The target is a cadherin-like domain-containing protein from Candidatus Dactylopiibacterium carminicum, or possibly one domain of it.

Target sequence: MPRAVGQLNNPPVAVADVATTRINTAVFIDALANDTDKEGDPLSFRNVTIADEKQGEVAQDYMDDKFVIKYTPAPGFTGTAIIHYVVADARGDTDSSYVTVTVTP

Starting nanobody (VHH): QVQLVESGGGLVQPGGSLRLSCAASGSVSSWPQVGWYRQAPGEQRESVASMTRSGRINYADSVKGRFTISRDNAKNTVALQMNSLKPEDTAVYYCHAIVQYTLRSEHYWGQGTQVTVSS

Predicted structure:
Amino acid sequence: MPRAVGQLNNPPVAVADVATTRINTAVFIDALANDTDKEGDPLSFRNVTIADEKQGEVAQDYMDDKFVIKYTPAPGFTGTAIIHYVVADARGDTDSSYVTVTVTP
Amino acid sequence: QVQLVESGGGLVQPGGSLRLSCAASGSVSSWPQVGWYRQAPGEQRESVASMTRSGRINYADSVKGRFTISRDNAKNTVALQMNSLKPEDTAVYYCHAIVQYTLRSEHYWGQGTQVTVSS
């Protein structure tokens, strides 16, 4: 069932992302690059979380006029980290998606 | 908490000018984005002008060439110079900011200031 049928709005559309980094190496992820950004409507992170804290830590950062995710692998971690984010527009409408990070030895 | 307070609204004849000002409770130079939105009765709130931290500016097509956004980092204010005003510019104007925190960003709004353009 379409959620927005009969509403005159353009909620954001979040698109899943992938990234790669090495063991013990932080990476910056432009997770909003694939999201819809019409006519200068600013998109921002309502929330950035990591499902399993044994995989590392997350924060957001702001670089080159873009909001990005900073992922820092836990010491010694290799494998797959799953980061969840919620994007919001200025009206407070949201969508969510994931970043899958491959951490290599 | 971030607070934004607008001033400068009022009643003006078509073709006139107004300057809106937004006093901010924080360092606007560090914020990812500041800007102005407006809302006319029965309409959705729409972006009028915005400025990013690096100074990149965007205007709605309907105001381009007539409105100018500026930021005064020393006074922590954001201004909107509105020239050649038209009746369709009548709306409540809201100051807007995006402020970054560690795990999220927040959108802040002022209370709004009324601009009325009528003969």
């Amino acid at each position: 069932m379409p959620r927005a049928v009969g509403q005159l709005n353009n909620p954001p559309v979040a698109v899943a992302d992938v990234a790669t980094t090495r063991i013990n190496t932080a990476v910056f992820i432009d997770a909003l690059a694939n999201d819809t950004d019409k006519e200068g409507d600013p998109l921002s992170f309502r929330n950035v979380t990591i499902a399993d804290e044994k995989q590392g830590e997350v924060a957001q950062d702001y670089m080159d006029d873009k909001f990005v995710i900073k992922y820092t692998p836990a010491p010694g971690f290799t494998g797959t980290a799953i980061i969840h984010y919620v994007v919001a527009d200025a009206r407070g409408d949201t969508d969510s998606s994931y970043v899958t990070v491959t951490v290599t030895p | 908490q971030v607070q934004l307070v607008e001033s400068g609204g009022g009643l003006v004849q078509p073709g006139g000018s107004l300057r809106l000002s937004c006093a901010a409770s924080g360092s606007v130079s560090s914020w990812p984005q500041v800007g102005w939105y407006r809302q006319a009765p029965g309409e959705q709130r729409e972006s009028v002008a915005s400025m990013t931290r690096s100074g990149r500016i965007n205007y709605a097509d309907s105001v381009k060439g007539r409105f100018t956004i500026s930021r005064d980092n020393a006074k922590n204010t954001v201004a909107l110079q509105m020239n050649s005003l038209k009746p369709e510019d009548t709306a409540v104007y809201y100051c807007h900011a995006i402020v970054q925190y560690t795990l999220r960003s927040e959108h802040y709004w002022g209370q709004g200031t009324q601009v009325t353009v009528s003969s």

The site spans target strand residues S44–V48, V58–Y62 and F67, plus the loops around target P42, D65 and A90. The binder's CDR3 pairs its backbone with those of target F45, V48 and Q60. CDR1 rests on target Y62 and F67, and CDR2 meets target D65.

Numbering is sequential along each chain and follows no antibody scheme. Residues belong to the binder unless marked as the target's. All structures and binding changes here are computed, with nothing measured at the bench.

## Mutant 1: T52R

T52 in CDR2 touches and hydrogen-bonds to target D65. Arginine is predicted to be deleterious. R52 still touches the aspartate but forms neither a hydrogen bond nor a salt bridge, which may explain the loss. The starting design remains the incumbent, the best so far and the parent of the next mutant.

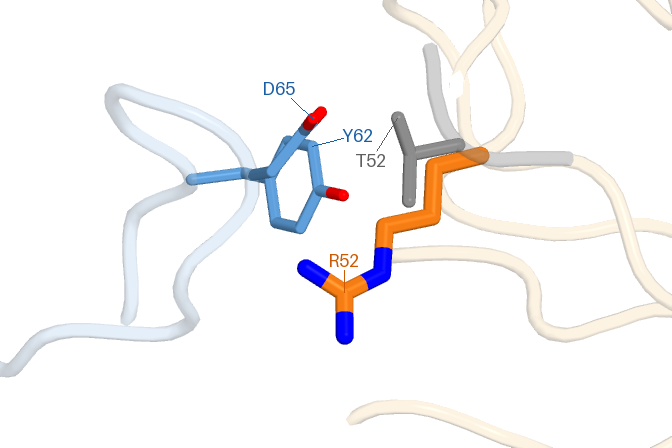
T52R beside target Y62 and D65, with the old side chain gray, the new one orange and target residues blue. Only one of the repeated predictions is pictured each time, with dashes for its possible hydrogen bonds; the discussion ignores those that don't recur across predictions.

## Mutant 2: S54R

S54 hydrogen-bonds to target D65 through both backbone and side chain. The mutant is predicted to bind worse and is dropped. R54 keeps the backbone bond and gains a salt bridge to target D64, but this apparently does not replace the serine hydroxyl's bond.

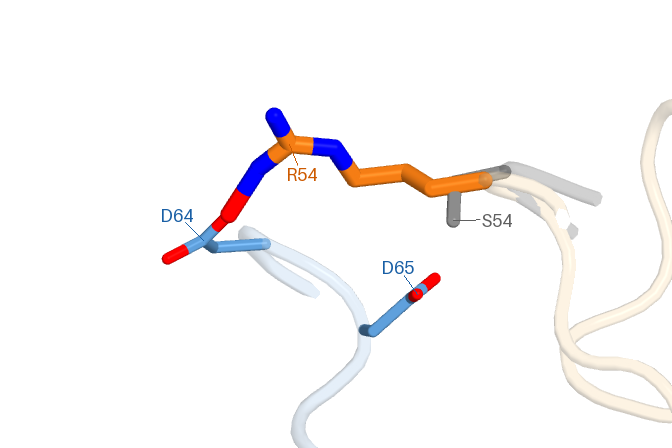
S54R with target D64 and D65.

## Mutant 3: R53S/I98T/Y101R/L103F

R53 bonds to the backbone of target Y62, and I98 lies against target P42 and F67. The Y101 backbone bonds to target Q60, while L103 pairs with target V48 and touches target V58. Predicted binding is far worse, and the incumbent stays. The binder cannot be placed reliably, so no contact explains the loss.

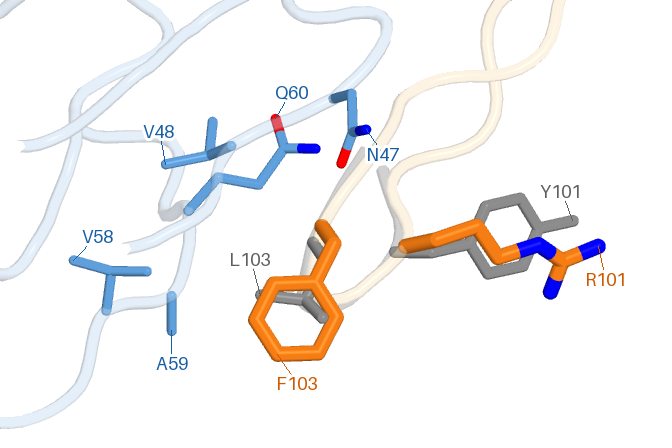
Y101R/L103F near target V48, V58 and Q60.

## Mutant 4: R53Y/S54N/L103V/R104S

R53 and S54 engage target Y62 and D65, while L103 and R104 rest on target V58 and R46. The set is predicted to be deleterious and is discarded. N54 preserves the bonds to target D65, but Y53 loses the bond to target Y62. V103 and S104 keep only their backbone bonds, so reduced packing by these shorter side chains may contribute.

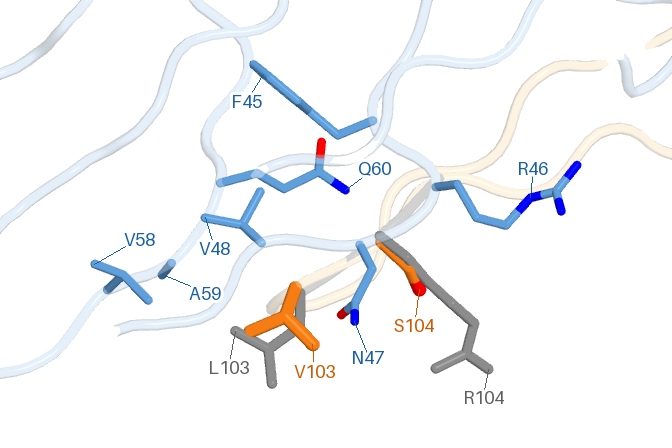
L103V/R104S near target R46, V48, V58 and Q60.

## Mutant 5: P32N/Q33M/L103V/R104K

In CDR1, P32 sits against target Y62 and F67, and Q33 against target P42. L103 and R104 cover target V58 and R46. This mutant is predicted to bind far worse and is not kept. Its placement is too uncertain to trace a cause.

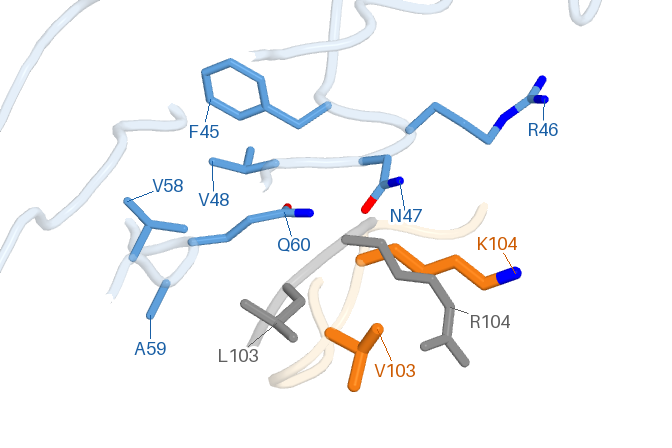
L103V/R104K with target R46, V48, V58 and Q60.

## Mutant 6: R53D/R104W/H107M

R53 contacts target Y62 and R104 contacts target R46. H107 hydrogen-bonds to target S44 and touches target A90. The prediction is strongly deleterious, leaving the incumbent in place. No dependable pose emerges. An aspartate near the acidic target D64–D65 loop could be unfavorable, but that is conjecture.

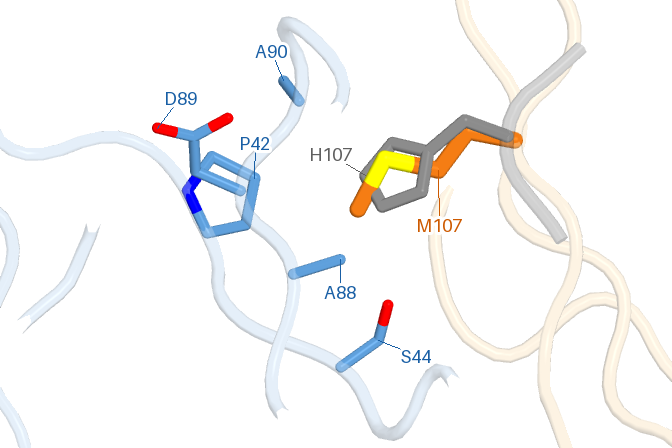
H107M near target S44, D89 and A90.

## Mutant 7: H107R

H107, the CDR3 partner of target S44 and A90, now changes alone. The substitution is predicted to be neutral and is not adopted. R107 forms a salt bridge with target D41 and bonds to the backbones of target P42 and D89, but gives up the bond to target S44. Gains and losses may cancel.

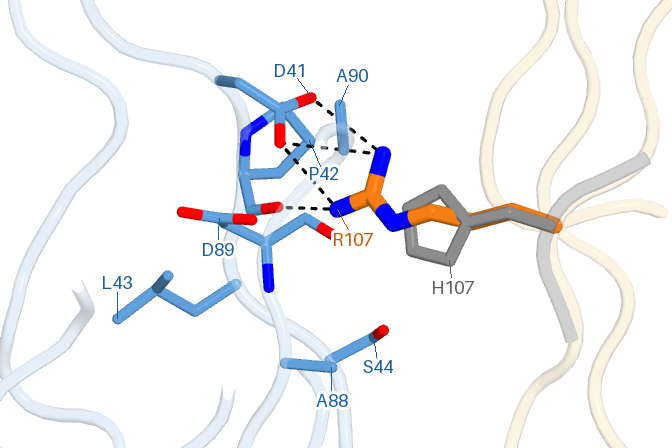
H107R with target D41, P42, S44 and D89.

## Mutant 8: T52R/R104Q/H107R

T52 bonds to target D65, R104 lies along target R46, and H107 bonds to target S44. The combination is predicted to be beneficial and becomes the incumbent.

R52 now bonds to the backbone of target D65, and Q104 preserves the old arginine's contacts. R107 bonds to both target S44 and the target P42 backbone while lying against target D89 and A90. Y37, S47 and N58 gain contacts along target E39–D41, though I98 leaves target P42.

Neither arginine helps alone, so context appears to matter. Removing a positive charge beside target R46 may help, but R104Q is not tested by itself.

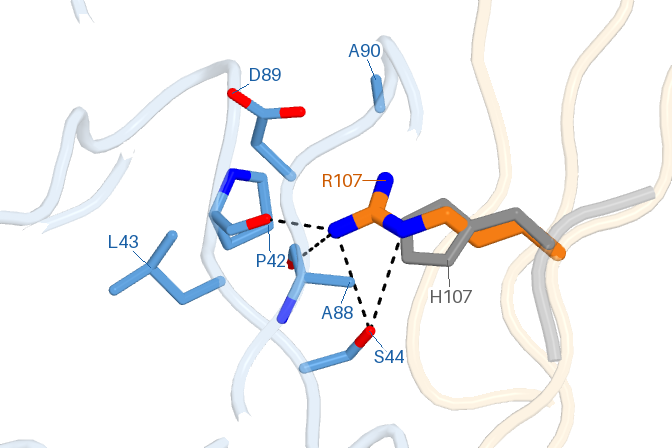
H107R with target P42, S44, D89 and A90.

## Mutant 9: Q100E

In the incumbent, Q100 bonds to the backbone of target Q60 and touches target D61. Predicted binding is essentially unchanged, so the incumbent stands. E100 loses that bond and brings a negative charge close to target D61, and R53 loses its bond to target Y62. The contacts do not explain why this costs so little.

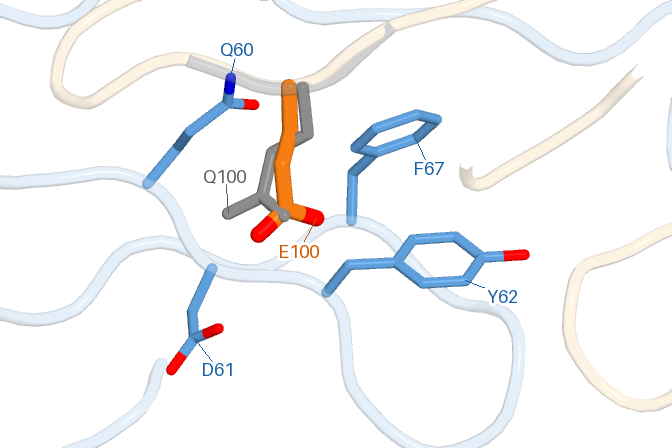
Q100E beside target Q60, D61 and Y62.

## Mutant 10: P32L/R56Y/T102R/R107W

P32 meets target Y62 and F67, and R56 forms a salt bridge with target E39. T102 pairs with the target Q60 backbone, and R107 bonds to target P42 and S44. The mutant is predicted to bind far worse and is set aside. No trustworthy complex results, so the loss of both arginines' polar contacts is only a possible cause.

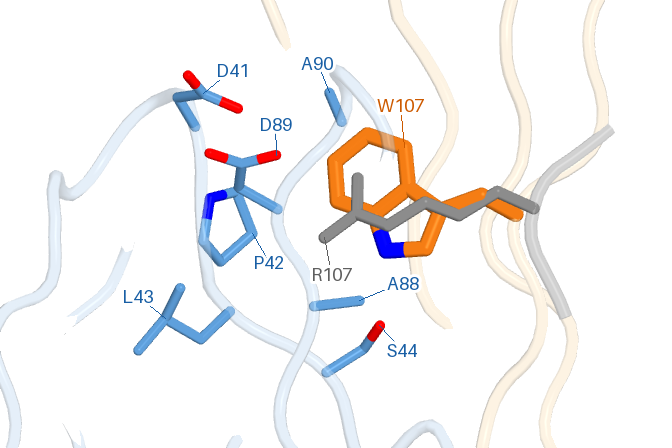
R107W laid onto the earlier design's pose, near target P42, S44 and D89.

## Mutant 11: R52T/R53M/Q100L/R107H

R52, R53, Q100 and R107 bond to the backbones of target D65, Y62, Q60 and P42, respectively. Replacing them is predicted to be deleterious, and the incumbent holds. T52 and H107 resume their starting contacts, while M53 and L100 offer only packing. R56 gains a salt bridge to target D65, but S47 and N58 release target E39 and G40. Fewer bonds to the target's backbone may underlie the decline.

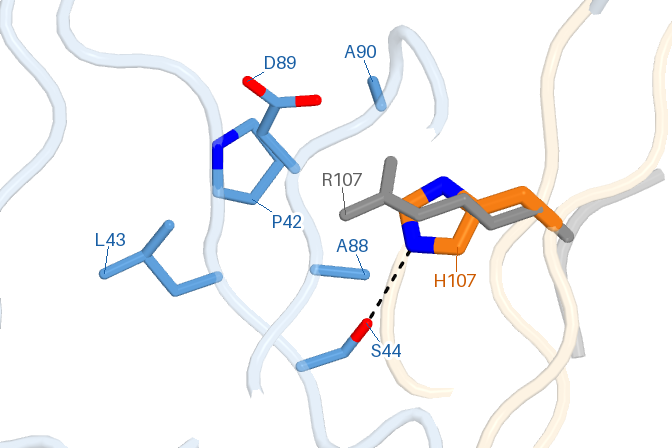
R107H near target P42, S44 and A90.

## Mutant 12: I98F

I98 in CDR3 rests against target F67. Phenylalanine is predicted to be strongly deleterious and is rejected. The binder has no reliable placement to inspect, but a plausible inference is that the ring is too bulky for the space isoleucine fills.

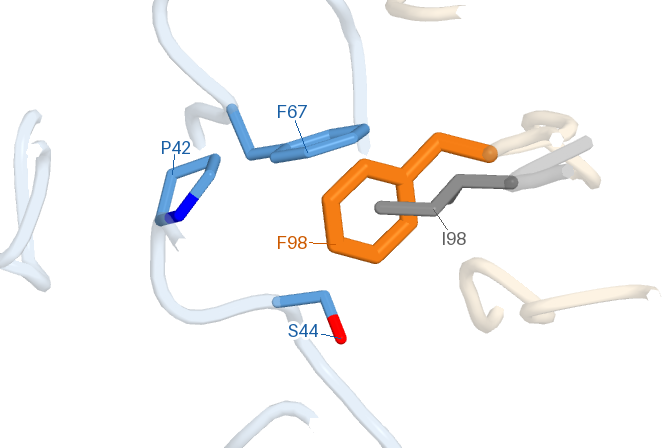
I98F with target P42, S44 and F67.

## Mutant 13: P32A/Q33F/I57T/Q100E

P32 touches target Y62 and F67, Q33 touches target P42, and Q100 engages target Q60 and D61. I57 in CDR2 has no consistent partner. This mutant is predicted to bind better, and all four substitutions enter the incumbent.

A32 retains proline's contacts, F33 spreads over target G40 and P42, and T57 just grazes target E39. E100 now lies against target Y62 and F67. Elsewhere, R56 gains a salt bridge to target D65, R52 reaches target P42 and I98 reaches target S44. R53 loses its bond to target Y62, and S105 leaves target F67.

An aromatic ring plausibly suits the glycine and proline surface. Still, no substitution can take individual credit, and Q100E alone is predicted to be neutral.

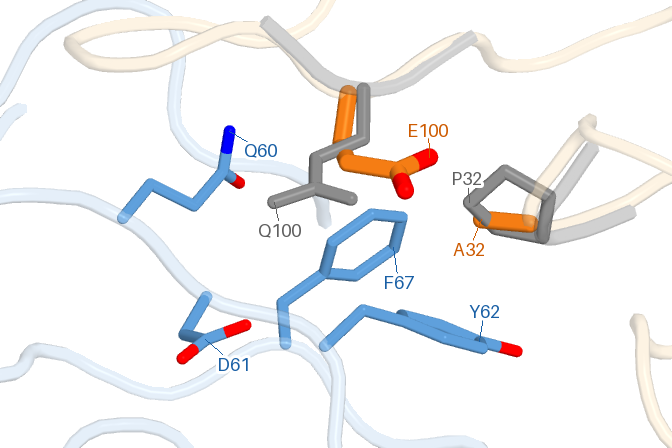
P32A/Q100E with target Q60, D61, Y62 and F67.

## Mutant 14: W31F

W31 in CDR1 makes no persistent contact with the target. Phenylalanine is predicted to be beneficial and is carried forward. F31 makes none either, so contacts do not explain the gain. The smaller ring might help the loop present A32 and F33.

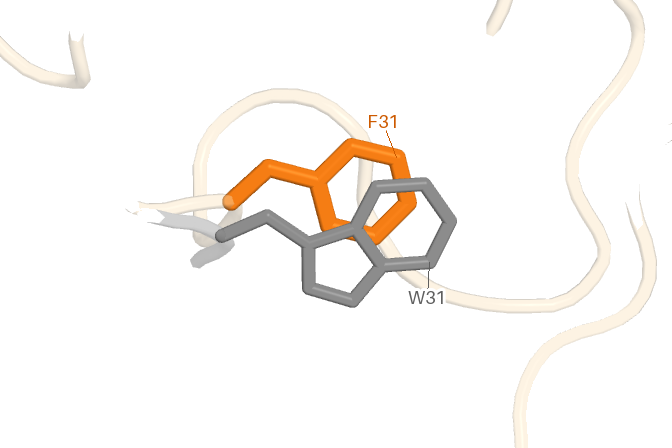
W31F, with no target residue close enough to draw.

## Mutant 15: I98D/Y101R/L103V/R107H

I98 touches target S44 and F67, Y101 bonds to target Q60, and L103 meets target V48 and V58. R107 bonds to target P42, S44 and A88. Binding is predicted to be far worse, so the incumbent remains. The pose is unresolved. Burying a charge at position 98 could be costly, though its effect cannot be separated from the others.

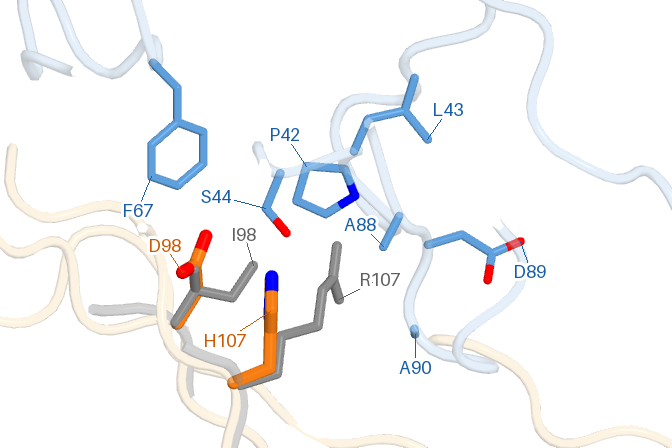
I98D/R107H laid onto the earlier design's pose, with target P42, S44, F67 and A88.

## Mutant 16: R56N/L103V/S105E

R56 forms salt bridges with target E39 and D65, and L103 touches target V58. S105 pairs with the target F45 backbone and bonds to target Q60. The set is predicted to be strongly deleterious and is dropped.

N56 loses both salt bridges, V103 no longer reaches target V58, and E105 bonds to target S44 instead of target Q60. Backbone pairing survives at 103 and 105, suggesting that it is insufficient without the side-chain contacts.

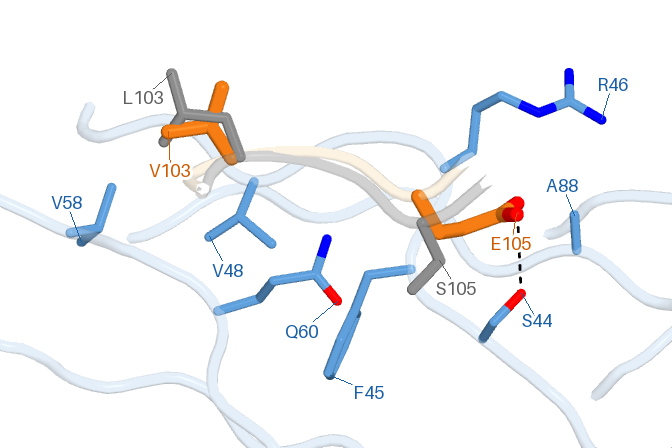
L103V/S105E near target S44, F45, V58 and Q60.

## Mutant 17: A32Q/R56K/L103M/S105Y

A32 sits on target Y62 and F67, and R56 bridges target E39 and D65. L103 and S105 pair with target V48 and F45. The mutant is predicted to bind far worse and is not retained.

Q32 keeps alanine's contacts, but the binder shifts. K56 makes neither salt bridge despite its charge, and backbone pairing at 103 and 105 disappears. Y105 lies across target Q60–Y62 and F67, where its bulk may displace CDR3.

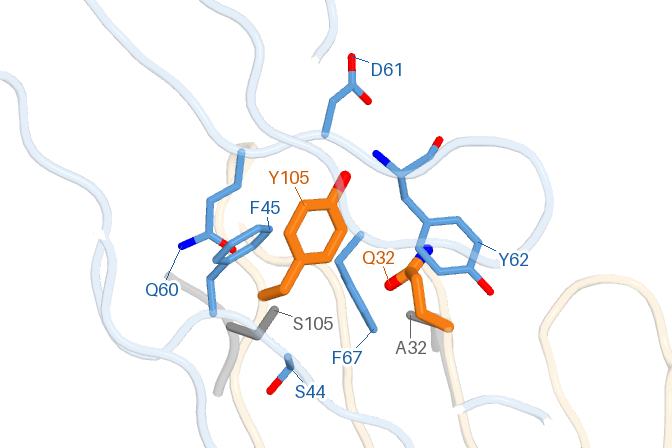
A32Q/S105Y with target F45, Q60, Y62 and F67.

## Mutant 18: R52L/T102V/L103V/S105H

R52 bonds to the backbones of target E39 and D65. T102, L103 and S105 pair with target Q60, V48 and F45. The predicted effect is strongly deleterious, and the incumbent stays. The binder adopts a different pose without those pairings, placing L52 on target H84 and S96–Y98 and H105 on target T49. Altering CDR2 and CDR3 together probably leaves too little support for the original arrangement.

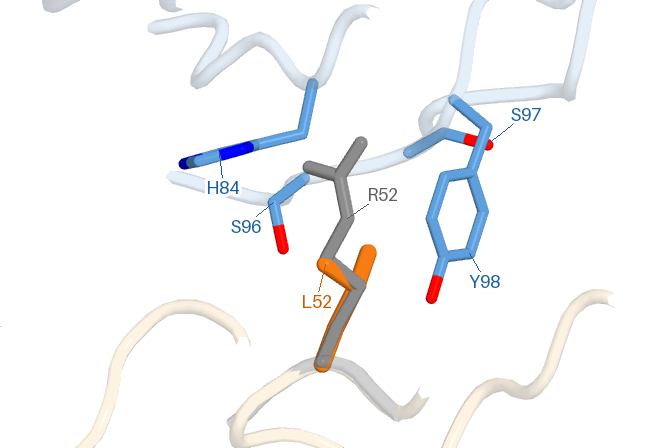
R52L with the old binder laid onto the new pose, near target H84, S96, S97 and Y98.

## Mutant 19: Q104P

Q104 rests on target R46 and bonds through its backbone to target Q60. The proline mutant is predicted to bind far worse and is rejected. P104 still touches target R46, but positions 101, 102 and 104 all lose their backbone bonds to target Q60. Proline lacks an amide hydrogen and restricts backbone angles, so it likely distorts this stretch more than added L103 packing can offset.

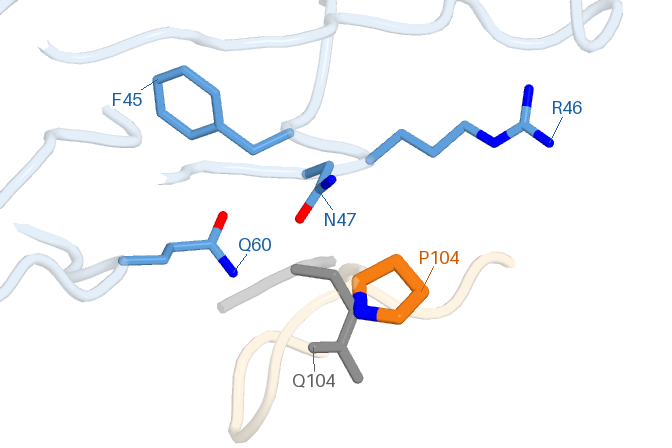
Q104P beside target F45, R46, N47 and Q60.

## Final design

The overall best is mutant 14, which carries W31F/P32A/Q33F/T52R/I57T/Q100E/R104Q/H107R. It is predicted to bind far better than the start, with a confidently modelled interface.

Final sequence: QVQLVESGGGLVQPGGSLRLSCAASGSVSSFAFVGWYRQAPGEQRESVASMRRSGRTNYADSVKGRFTISRDNAKNTVALQMNSLKPEDTAVYYCHAIVEYTLQSERYWGQGTQVTVSS

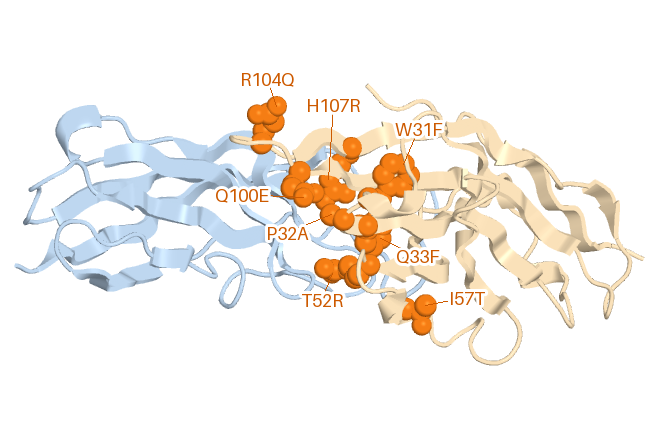
The final complex, with the target pale blue, the binder pale orange and side chains that differ from the start as orange spheres.

## What this target wants

The predictions favor a CDR3 whose backbone at 101–105 bonds to target F45, V48 and Q60. The best design supports this with leucine at 103 reaching target V58, uncharged glutamine at 104 beside target R46, and a small serine at 105. A moderately sized aliphatic residue at 98 fits against target F67.

Around this core, the predictions favor arginines at 52 and 56 facing target E39 and D65, with a small hydrogen-bond donor at 54. They also favor arginine at 107 spanning target P42, S44 and A88–A90, a compact residue at 32, and phenylalanine at 33 and 31. Only W31F improves predicted binding as a single substitution, while the other gains come in combinations.

The clearest things to avoid are proline at 104, a bulky ring at 98 and, less severely, arginine at 54. Shortening L103, enlarging S105 and replacing R56 also look unfavorable, although that evidence comes only from mutants with several substitutions.